# A minibinder against a head-tail connector protein

The target was a head-tail connector protein from Lactobacillaceae.

Target sequence: MVKLEDLKLSLRLDEDWDDGLLQNYIDTAQNYIMSAVNSGASLEEFNKYKQFDFATSLLAQYWYINRSMDTSNGVPDSVLSMIQQLRGHITNETVS

Starting binder sequence: SLERDERLAQIMKNLFRKYGGEMTREDAQEAKQAGIEFLRENGVSEDVVQEAAEMMQEMIDAN

Structure prediction before any mutation:
Amino acid sequence: MVKLEDLKLSLRLDEDWDDGLLQNYIDTAQNYIMSAVNSGASLEEFNKYKQFDFATSLLAQYWYINRSMDTSNGVPDSVLSMIQQLRGHITNETVS
Amino acid sequence: SLERDERLAQIMKNLFRKYGGEMTREDAQEAKQAGIEFLRENGVSEDVVQEAAEMMQEMIDAN
């Protein structure tokens, strides 16, 4: 599971001013990826795969870095690659 | 800017350091290639891209 403190270390954040915002990006990234892969699977199922944490961390940090910029870059290719790998693991047969 | 370029490249390298060893070699190679394309799409200079690519490959090869 992606930890707020790990992202703060990666982003070189020493204070807690943006903790709420960054956590919101983490949560939103998780939901985005889950919907793109398999909207019927639980977060517990996704948390079995490091590809989920990789994609979540990258997407949240990407949005954070770009939060003050007028960008419409969509989803990074690395996130799309992880989504495709997760689709291979989390099928309708592996959920429920 | 060069600072933004280095930040994006560092994020990618950190992700490979943390998660790359937990993936198969084939999956890690695909992720590396997608990471290279991500950096290029974001306008990261080719020198920074190549350095990041080399470091990601070294991480893959170390496992």

All structures and outcomes described here came from computed predictions, not from measurement.

## The second helix and target residues 76 to 85

Once E was changed to G at position 30, the predicted interaction with the target was strengthened. The glutamate, in the binder's second helix, had only grazed target S81 and Q85, and glycine still brushed Q85. Removing the side chain may have let the helix settle closer, since binder D27 now met target Q51 and binder A31 met target F54, although hydrogen bonds to target N66 and S78 disappeared. This variant became the working design.

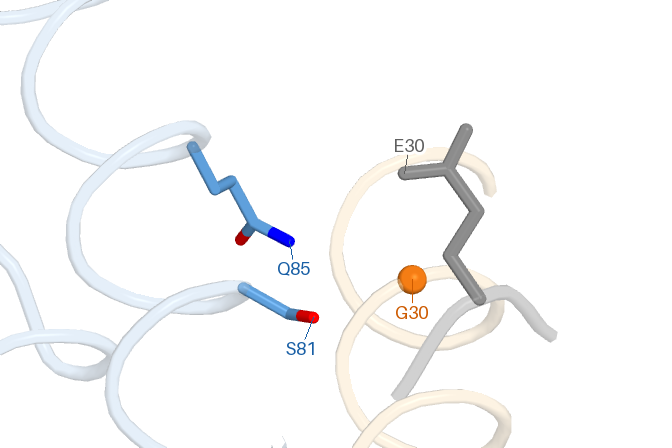
E to G at position 30, with the old side chain in gray, the new residue in orange, and target S81 and Q85 in blue. Dashes in these pictures mark polar contacts in a single prediction; the text goes by what most predictions agree on, which may be fewer bonds.

For E to M at position 41, the computed verdict on binding was strongly unfavorable. The glutamate had rested against target P76 and D77 and hydrogen-bonded to the D77 backbone, whereas methionine kept only the P76 contact. That bond apparently outweighed any repulsion between the two acidic side chains, and E41 was retained.

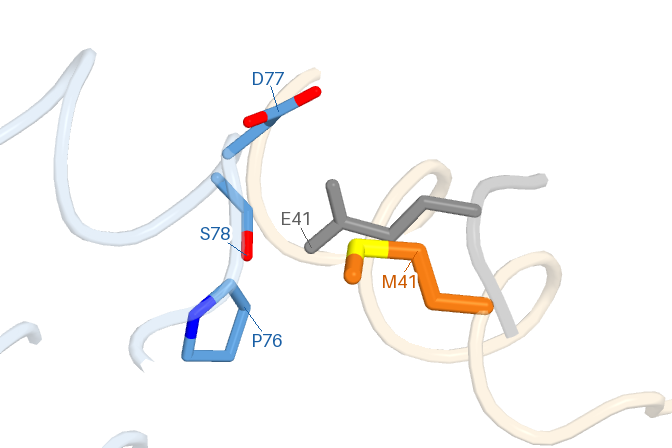
E to M at position 41, beside target P76, D77 and S78.

## Polar contacts around the interface

E to D at position 22, together with E to R at position 54, appeared inconsequential for predicted binding. The shorter acid in the first helix still lay against target K50, and binder position 54, in the third helix, had no lasting contact with the target in either form. Neither mutation was kept.

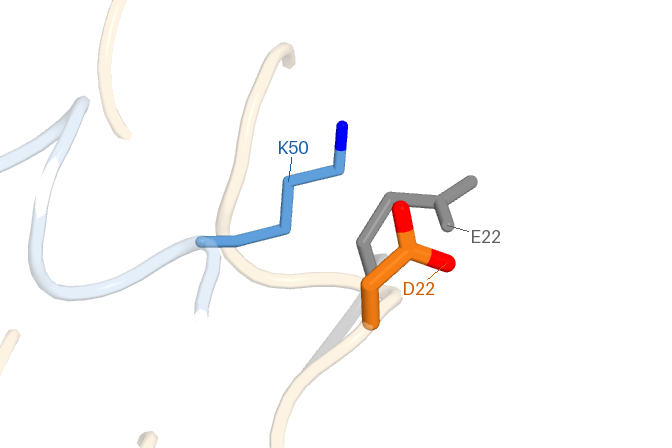
E to D at position 22, beside target K50.

For E to L at position 37, the model indicated improved binding. Leucine gave up the glutamate's hydrogen bond to target S81 but stayed against target S78, to which binder E41 gained a hydrogen bond. Removing a negative charge from the second helix near target D77 may also have helped. L37 entered the working design.

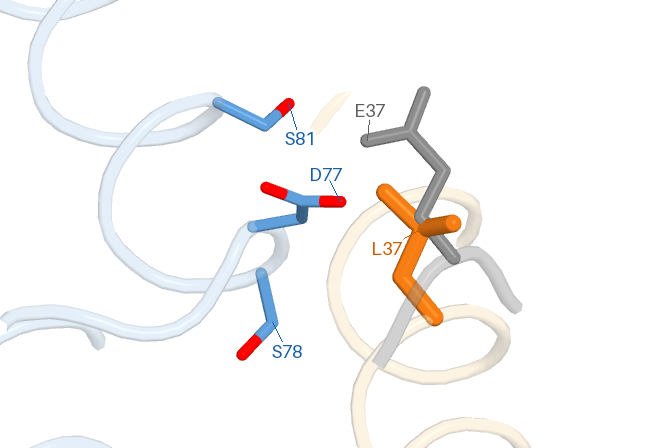
E to L at position 37, with target D77, S78 and S81.

Predicted affinity stayed about the same with K to I at position 18. This first-helix residue still touched target D6 but could no longer form a salt bridge with it. The charge pair thus seemed dispensable, as is common where water competes for both partners. The working design kept K18.

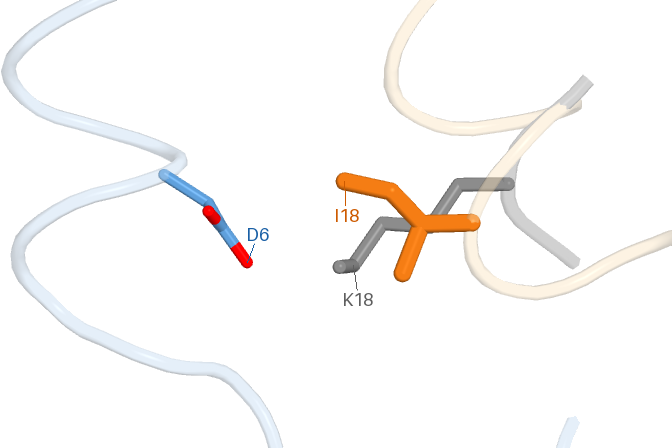
K to I at position 18, beside target D6.

Upon mutation of D to W at position 27, the complex was predicted to form less readily. From the second helix, aspartate had hydrogen-bonded to target Q51 and H89 and, through its backbone, to Q85. Tryptophan lay against target Y49, Q51 and H89 but made none of those bonds, suggesting that bulk was a poor substitute for polar pairing here. D27 stayed.

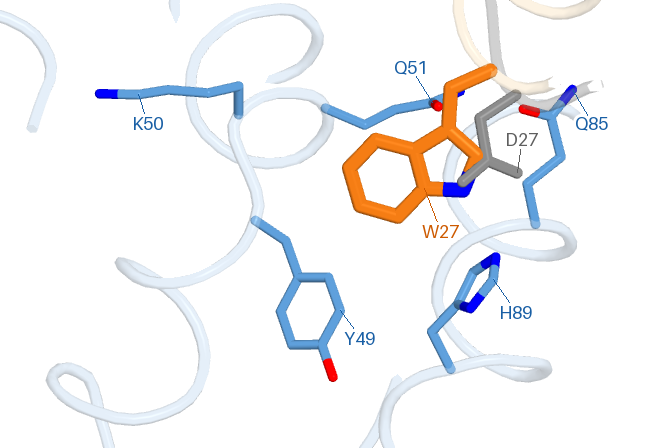
D to W at position 27, among target Y49, K50, Q51, Q85 and H89.

## The surface around target F54 and L58, and its borders

Once M to I at position 12 and A to Y at position 34 were made, the modelled interaction was strengthened. In the first helix, isoleucine kept methionine's contact with target L58 but not that with F54. In the second, alanine had touched target S78 and M82, while tyrosine spread across S81, M82 and Q85. This round alone could not divide the credit, and both mutations were carried forward.

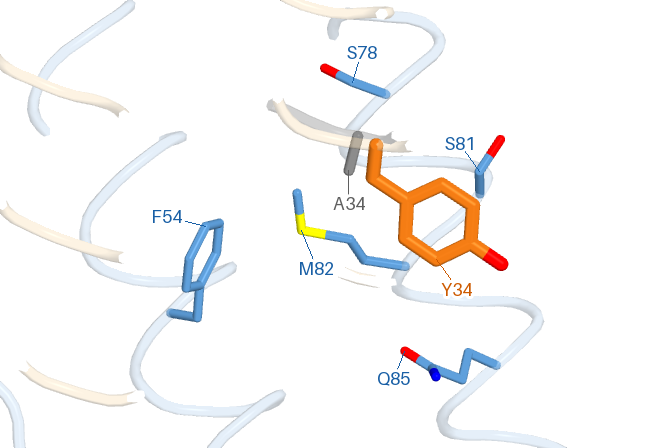
A to Y at position 34, with target F54, S78, S81, M82 and Q85.

For I to W at position 12 combined with E to Y at position 41, the predicted verdict was strongly unfavorable. The binder could not be placed reliably on the target, so no new contacts could be read. Tryptophan may have crowded target L58, and tyrosine removed the carboxylate that had bonded to target D77 and S78. The pair was discarded.

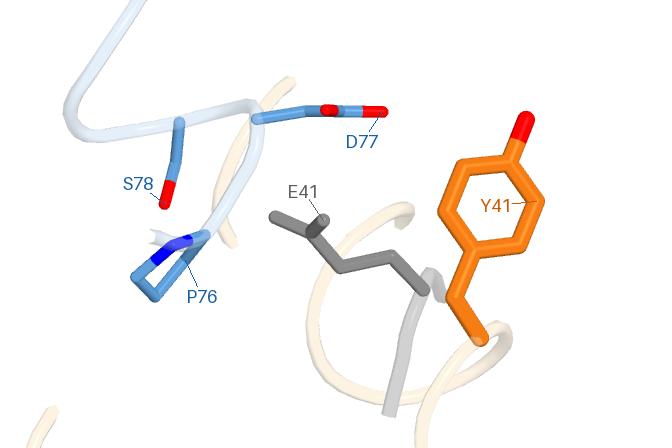
E to Y at position 41, with target P76, D77 and S78.

L to M at position 15, with K to S at position 18, appeared highly detrimental to predicted binding. Methionine, in the first helix, kept leucine's contacts with target F54 and L58 and added S57, while serine lost hold of target D6 entirely. Losing the salt bridge had been tolerated with isoleucine, so it was unlikely to be the whole cause. The contacts did not explain so large a drop, and neither mutation was kept.

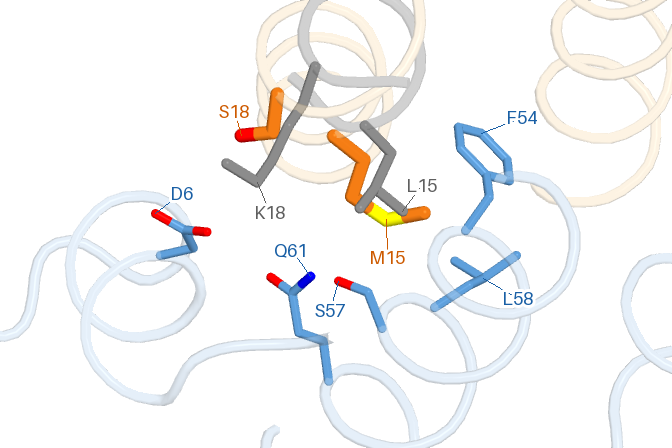
L to M at position 15 and K to S at position 18, with target D6, F54, S57, L58 and Q61.

For L to F at position 15 and E to G at position 41, the model indicated severely impaired binding. No dependable arrangement of the complex emerged. Glycine could not supply the glutamate's side-chain hydrogen bonds, and phenylalanine may have been too large for leucine's place on target F54 and L58, but the two effects could not be separated. The working design stood.

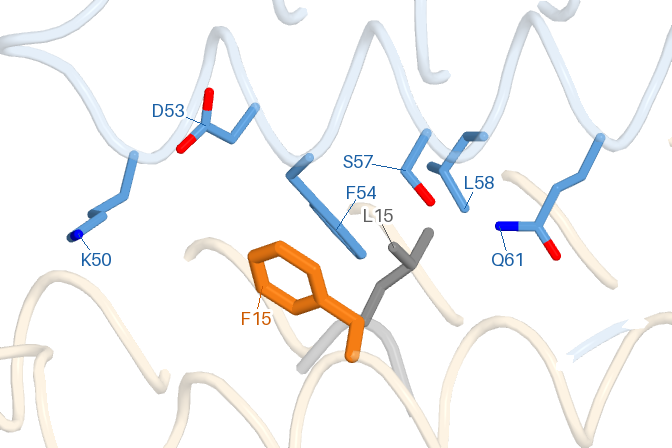
L to F at position 15, with target K50, D53, F54, S57, L58 and Q61.

Predicted affinity went down with L to V at position 15 and F to L at position 38. Valine touched target F54 but no longer reached L58, with which binder I12 also lost contact. The new leucine in the second helix met target L58, Y62 and P76, as phenylalanine had. Two smaller side chains probably covered this nonpolar surface less fully, and both were set aside.

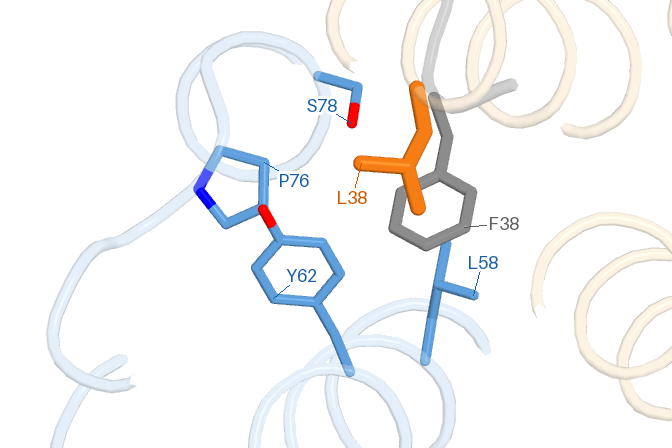
F to L at position 38, with target L58, Y62, P76 and S78.

Upon mutation of K to R at position 18 and L to M at position 37, the complex was predicted to form about as readily. Arginine preserved the salt bridge to target D6, though it came near the positive charge of target K3. Methionine lay on target D77 and S78 just as leucine had. These conservative exchanges were not adopted.

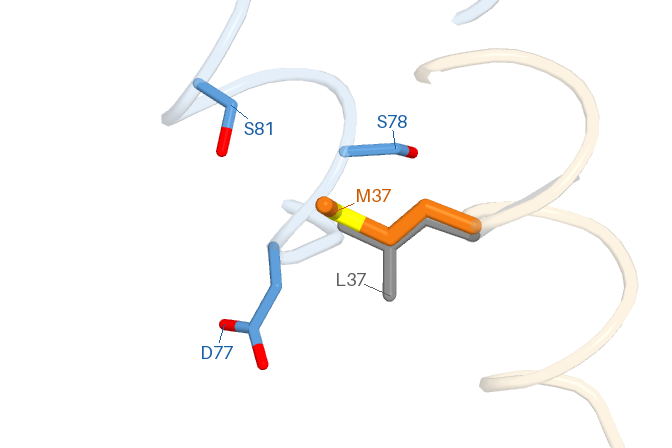
L to M at position 37, with target D77, S78 and S81.

## Both binder helices and the region of target Y62 and M82

Once Y was returned to A at position 34, the predicted interaction was essentially preserved. Alanine gave up target S81 and Q85, kept M82 and regained S78. The ring therefore seemed to add little, which pointed to I12 as the likelier source of the earlier joint gain, although the contacts offered no reason why. The working design kept Y34 after this round.

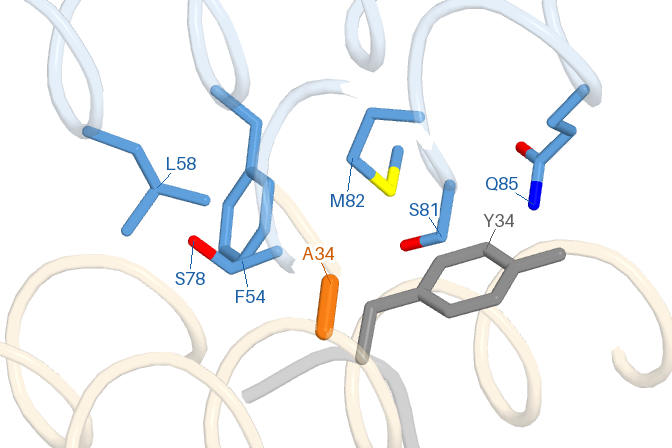
Y to A at position 34, with target F54, L58, S78, S81, M82 and Q85.

For F to Y at position 38, the computed verdict on binding was strongly unfavorable. The ring still met target L58 and Y62 but lost P76. Since tyrosine differs only by a hydroxyl, a plausible cause was a polar group pushed into a close-fitting, largely nonpolar site without a hydrogen-bond partner. F38 was retained.

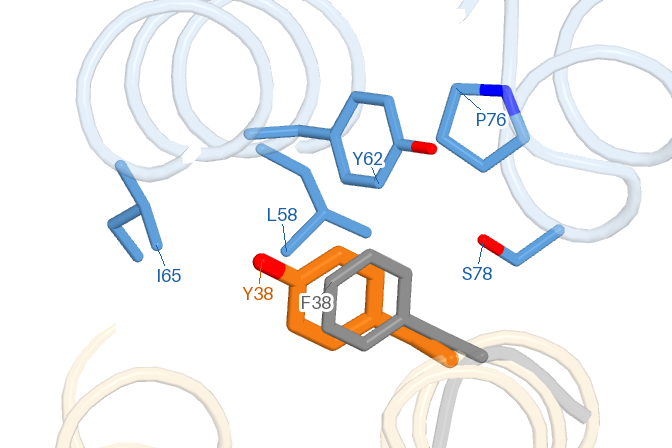
F to Y at position 38, with target L58, Y62, I65, P76 and S78.

L to R at position 15, paired with L to K at position 37, appeared highly detrimental to modelled binding. The binder's placement became too uncertain to assign contacts. One leucine had covered target F54 and L58, and the other had lain against target D77 and S78. Burying a charge on the nonpolar pair was a likely penalty, though neither mutation was tested alone. Both were dropped.

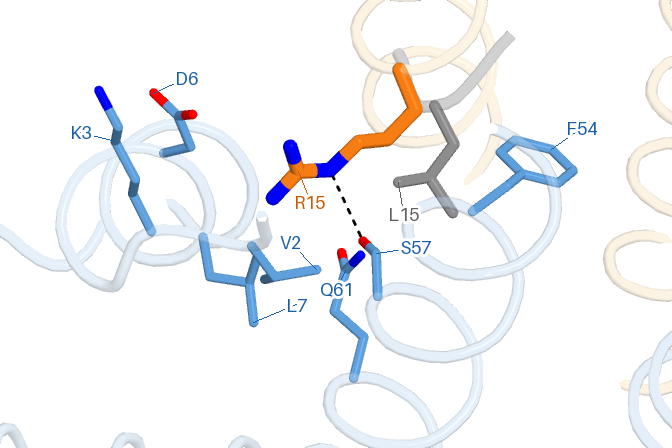
L to R at position 15, with target V2, K3, D6, L7, F54, S57 and Q61.

For I to L at position 36, the model indicated essentially unaltered binding. Although this position lay in the second helix next to binder L37, neither side chain engaged the target persistently. I36 stayed.

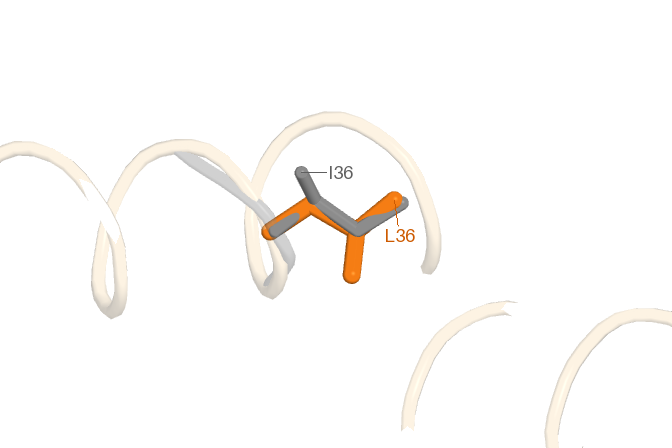
I to L at position 36, with no target residue near enough to be drawn.

Predicted affinity went down sharply with I to M at position 12 and E to D at position 41. Methionine kept target L58 and regained F54. Aspartate, one methylene shorter than glutamate, lost the packing on target P76 and D77 and the hydrogen bonds to D77 and S78, yet remained near the negative charge of D77. Because earlier working designs had carried M12, the shortened acid was the likelier cause. Neither mutation was kept.

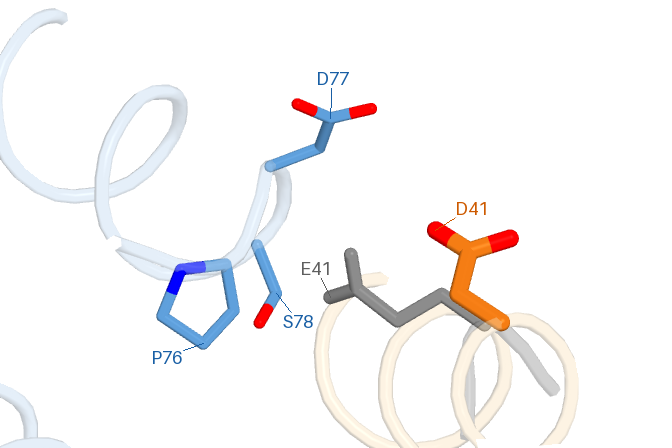
E to D at position 41, with target P76, D77 and S78.

Upon mutation of Y to A at position 34 and N to M at position 42, the complex was predicted to form more readily. Alanine retained only target M82 from among tyrosine's partners. Farther along the second helix, asparagine had just skimmed target Y62, whereas methionine settled against both Y62 and I65. As the alanine mutation alone had been neutral, the gain probably came from this added nonpolar contact. Both mutations were adopted.

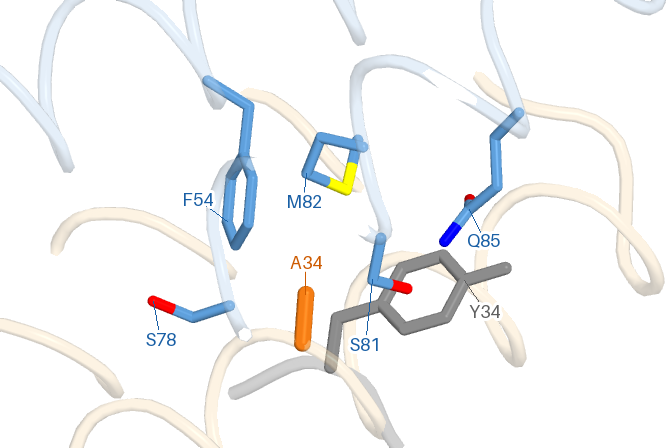
Y to A at position 34, with target F54, S78, S81, M82 and Q85.

## The whole interface

That round gave the best design overall, with a confidently modelled interface and predicted binding far better than at the start. It differed from the starting binder by M to I at position 12, E to G at position 30, E to L at position 37 and N to M at position 42.

Final binder sequence: SLERDERLAQIIKNLFRKYGGEMTREDAQGAKQAGILFLREMGVSEDVVQEAAEMMQEMIDAN

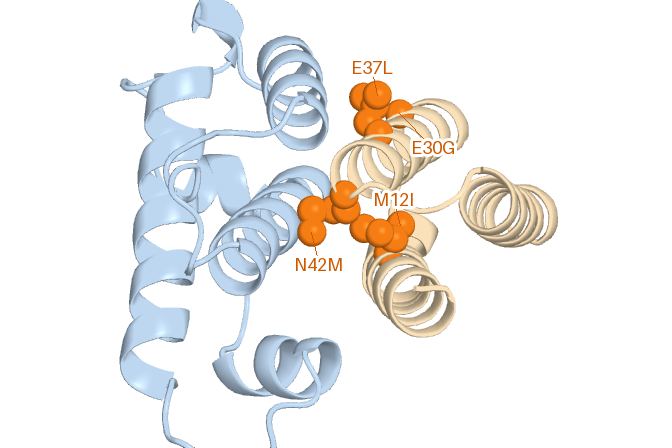
The final complex, with the target in pale blue, the binder in pale orange and the side chains that differ from the start as orange spheres.

The predictions favored a closely fitted nonpolar center. Binder L15, F16, Y19 and A31 gathered on target F54, with L15 also covering target L58. Binder F38 spanned target L58 and Y62, and binder M42 extended the cover to target I65. Position 38 preferred phenylalanine to tyrosine by a wide margin, and every variant that replaced L15 fared worse, although each carried a second mutation. Glycine at position 30 and leucine at position 37 both outranked glutamate. Isoleucine seemed preferable at position 12, despite having no steady target contact in the final model.

Around this center, the predictions favored acids that could reach their hydrogen-bond partners: binder E41 for the backbone of target D77, and binder D27 for target Q51 and H89. Binder positions 18, 22, 34, 36 and 54 each tolerated at least one alternative. The changes to avoid, by these predictions, were shortening or replacing E41, adding a hydroxyl to F38, trading D27 for a bulky ring and, less certainly, altering the shape or charge of L15.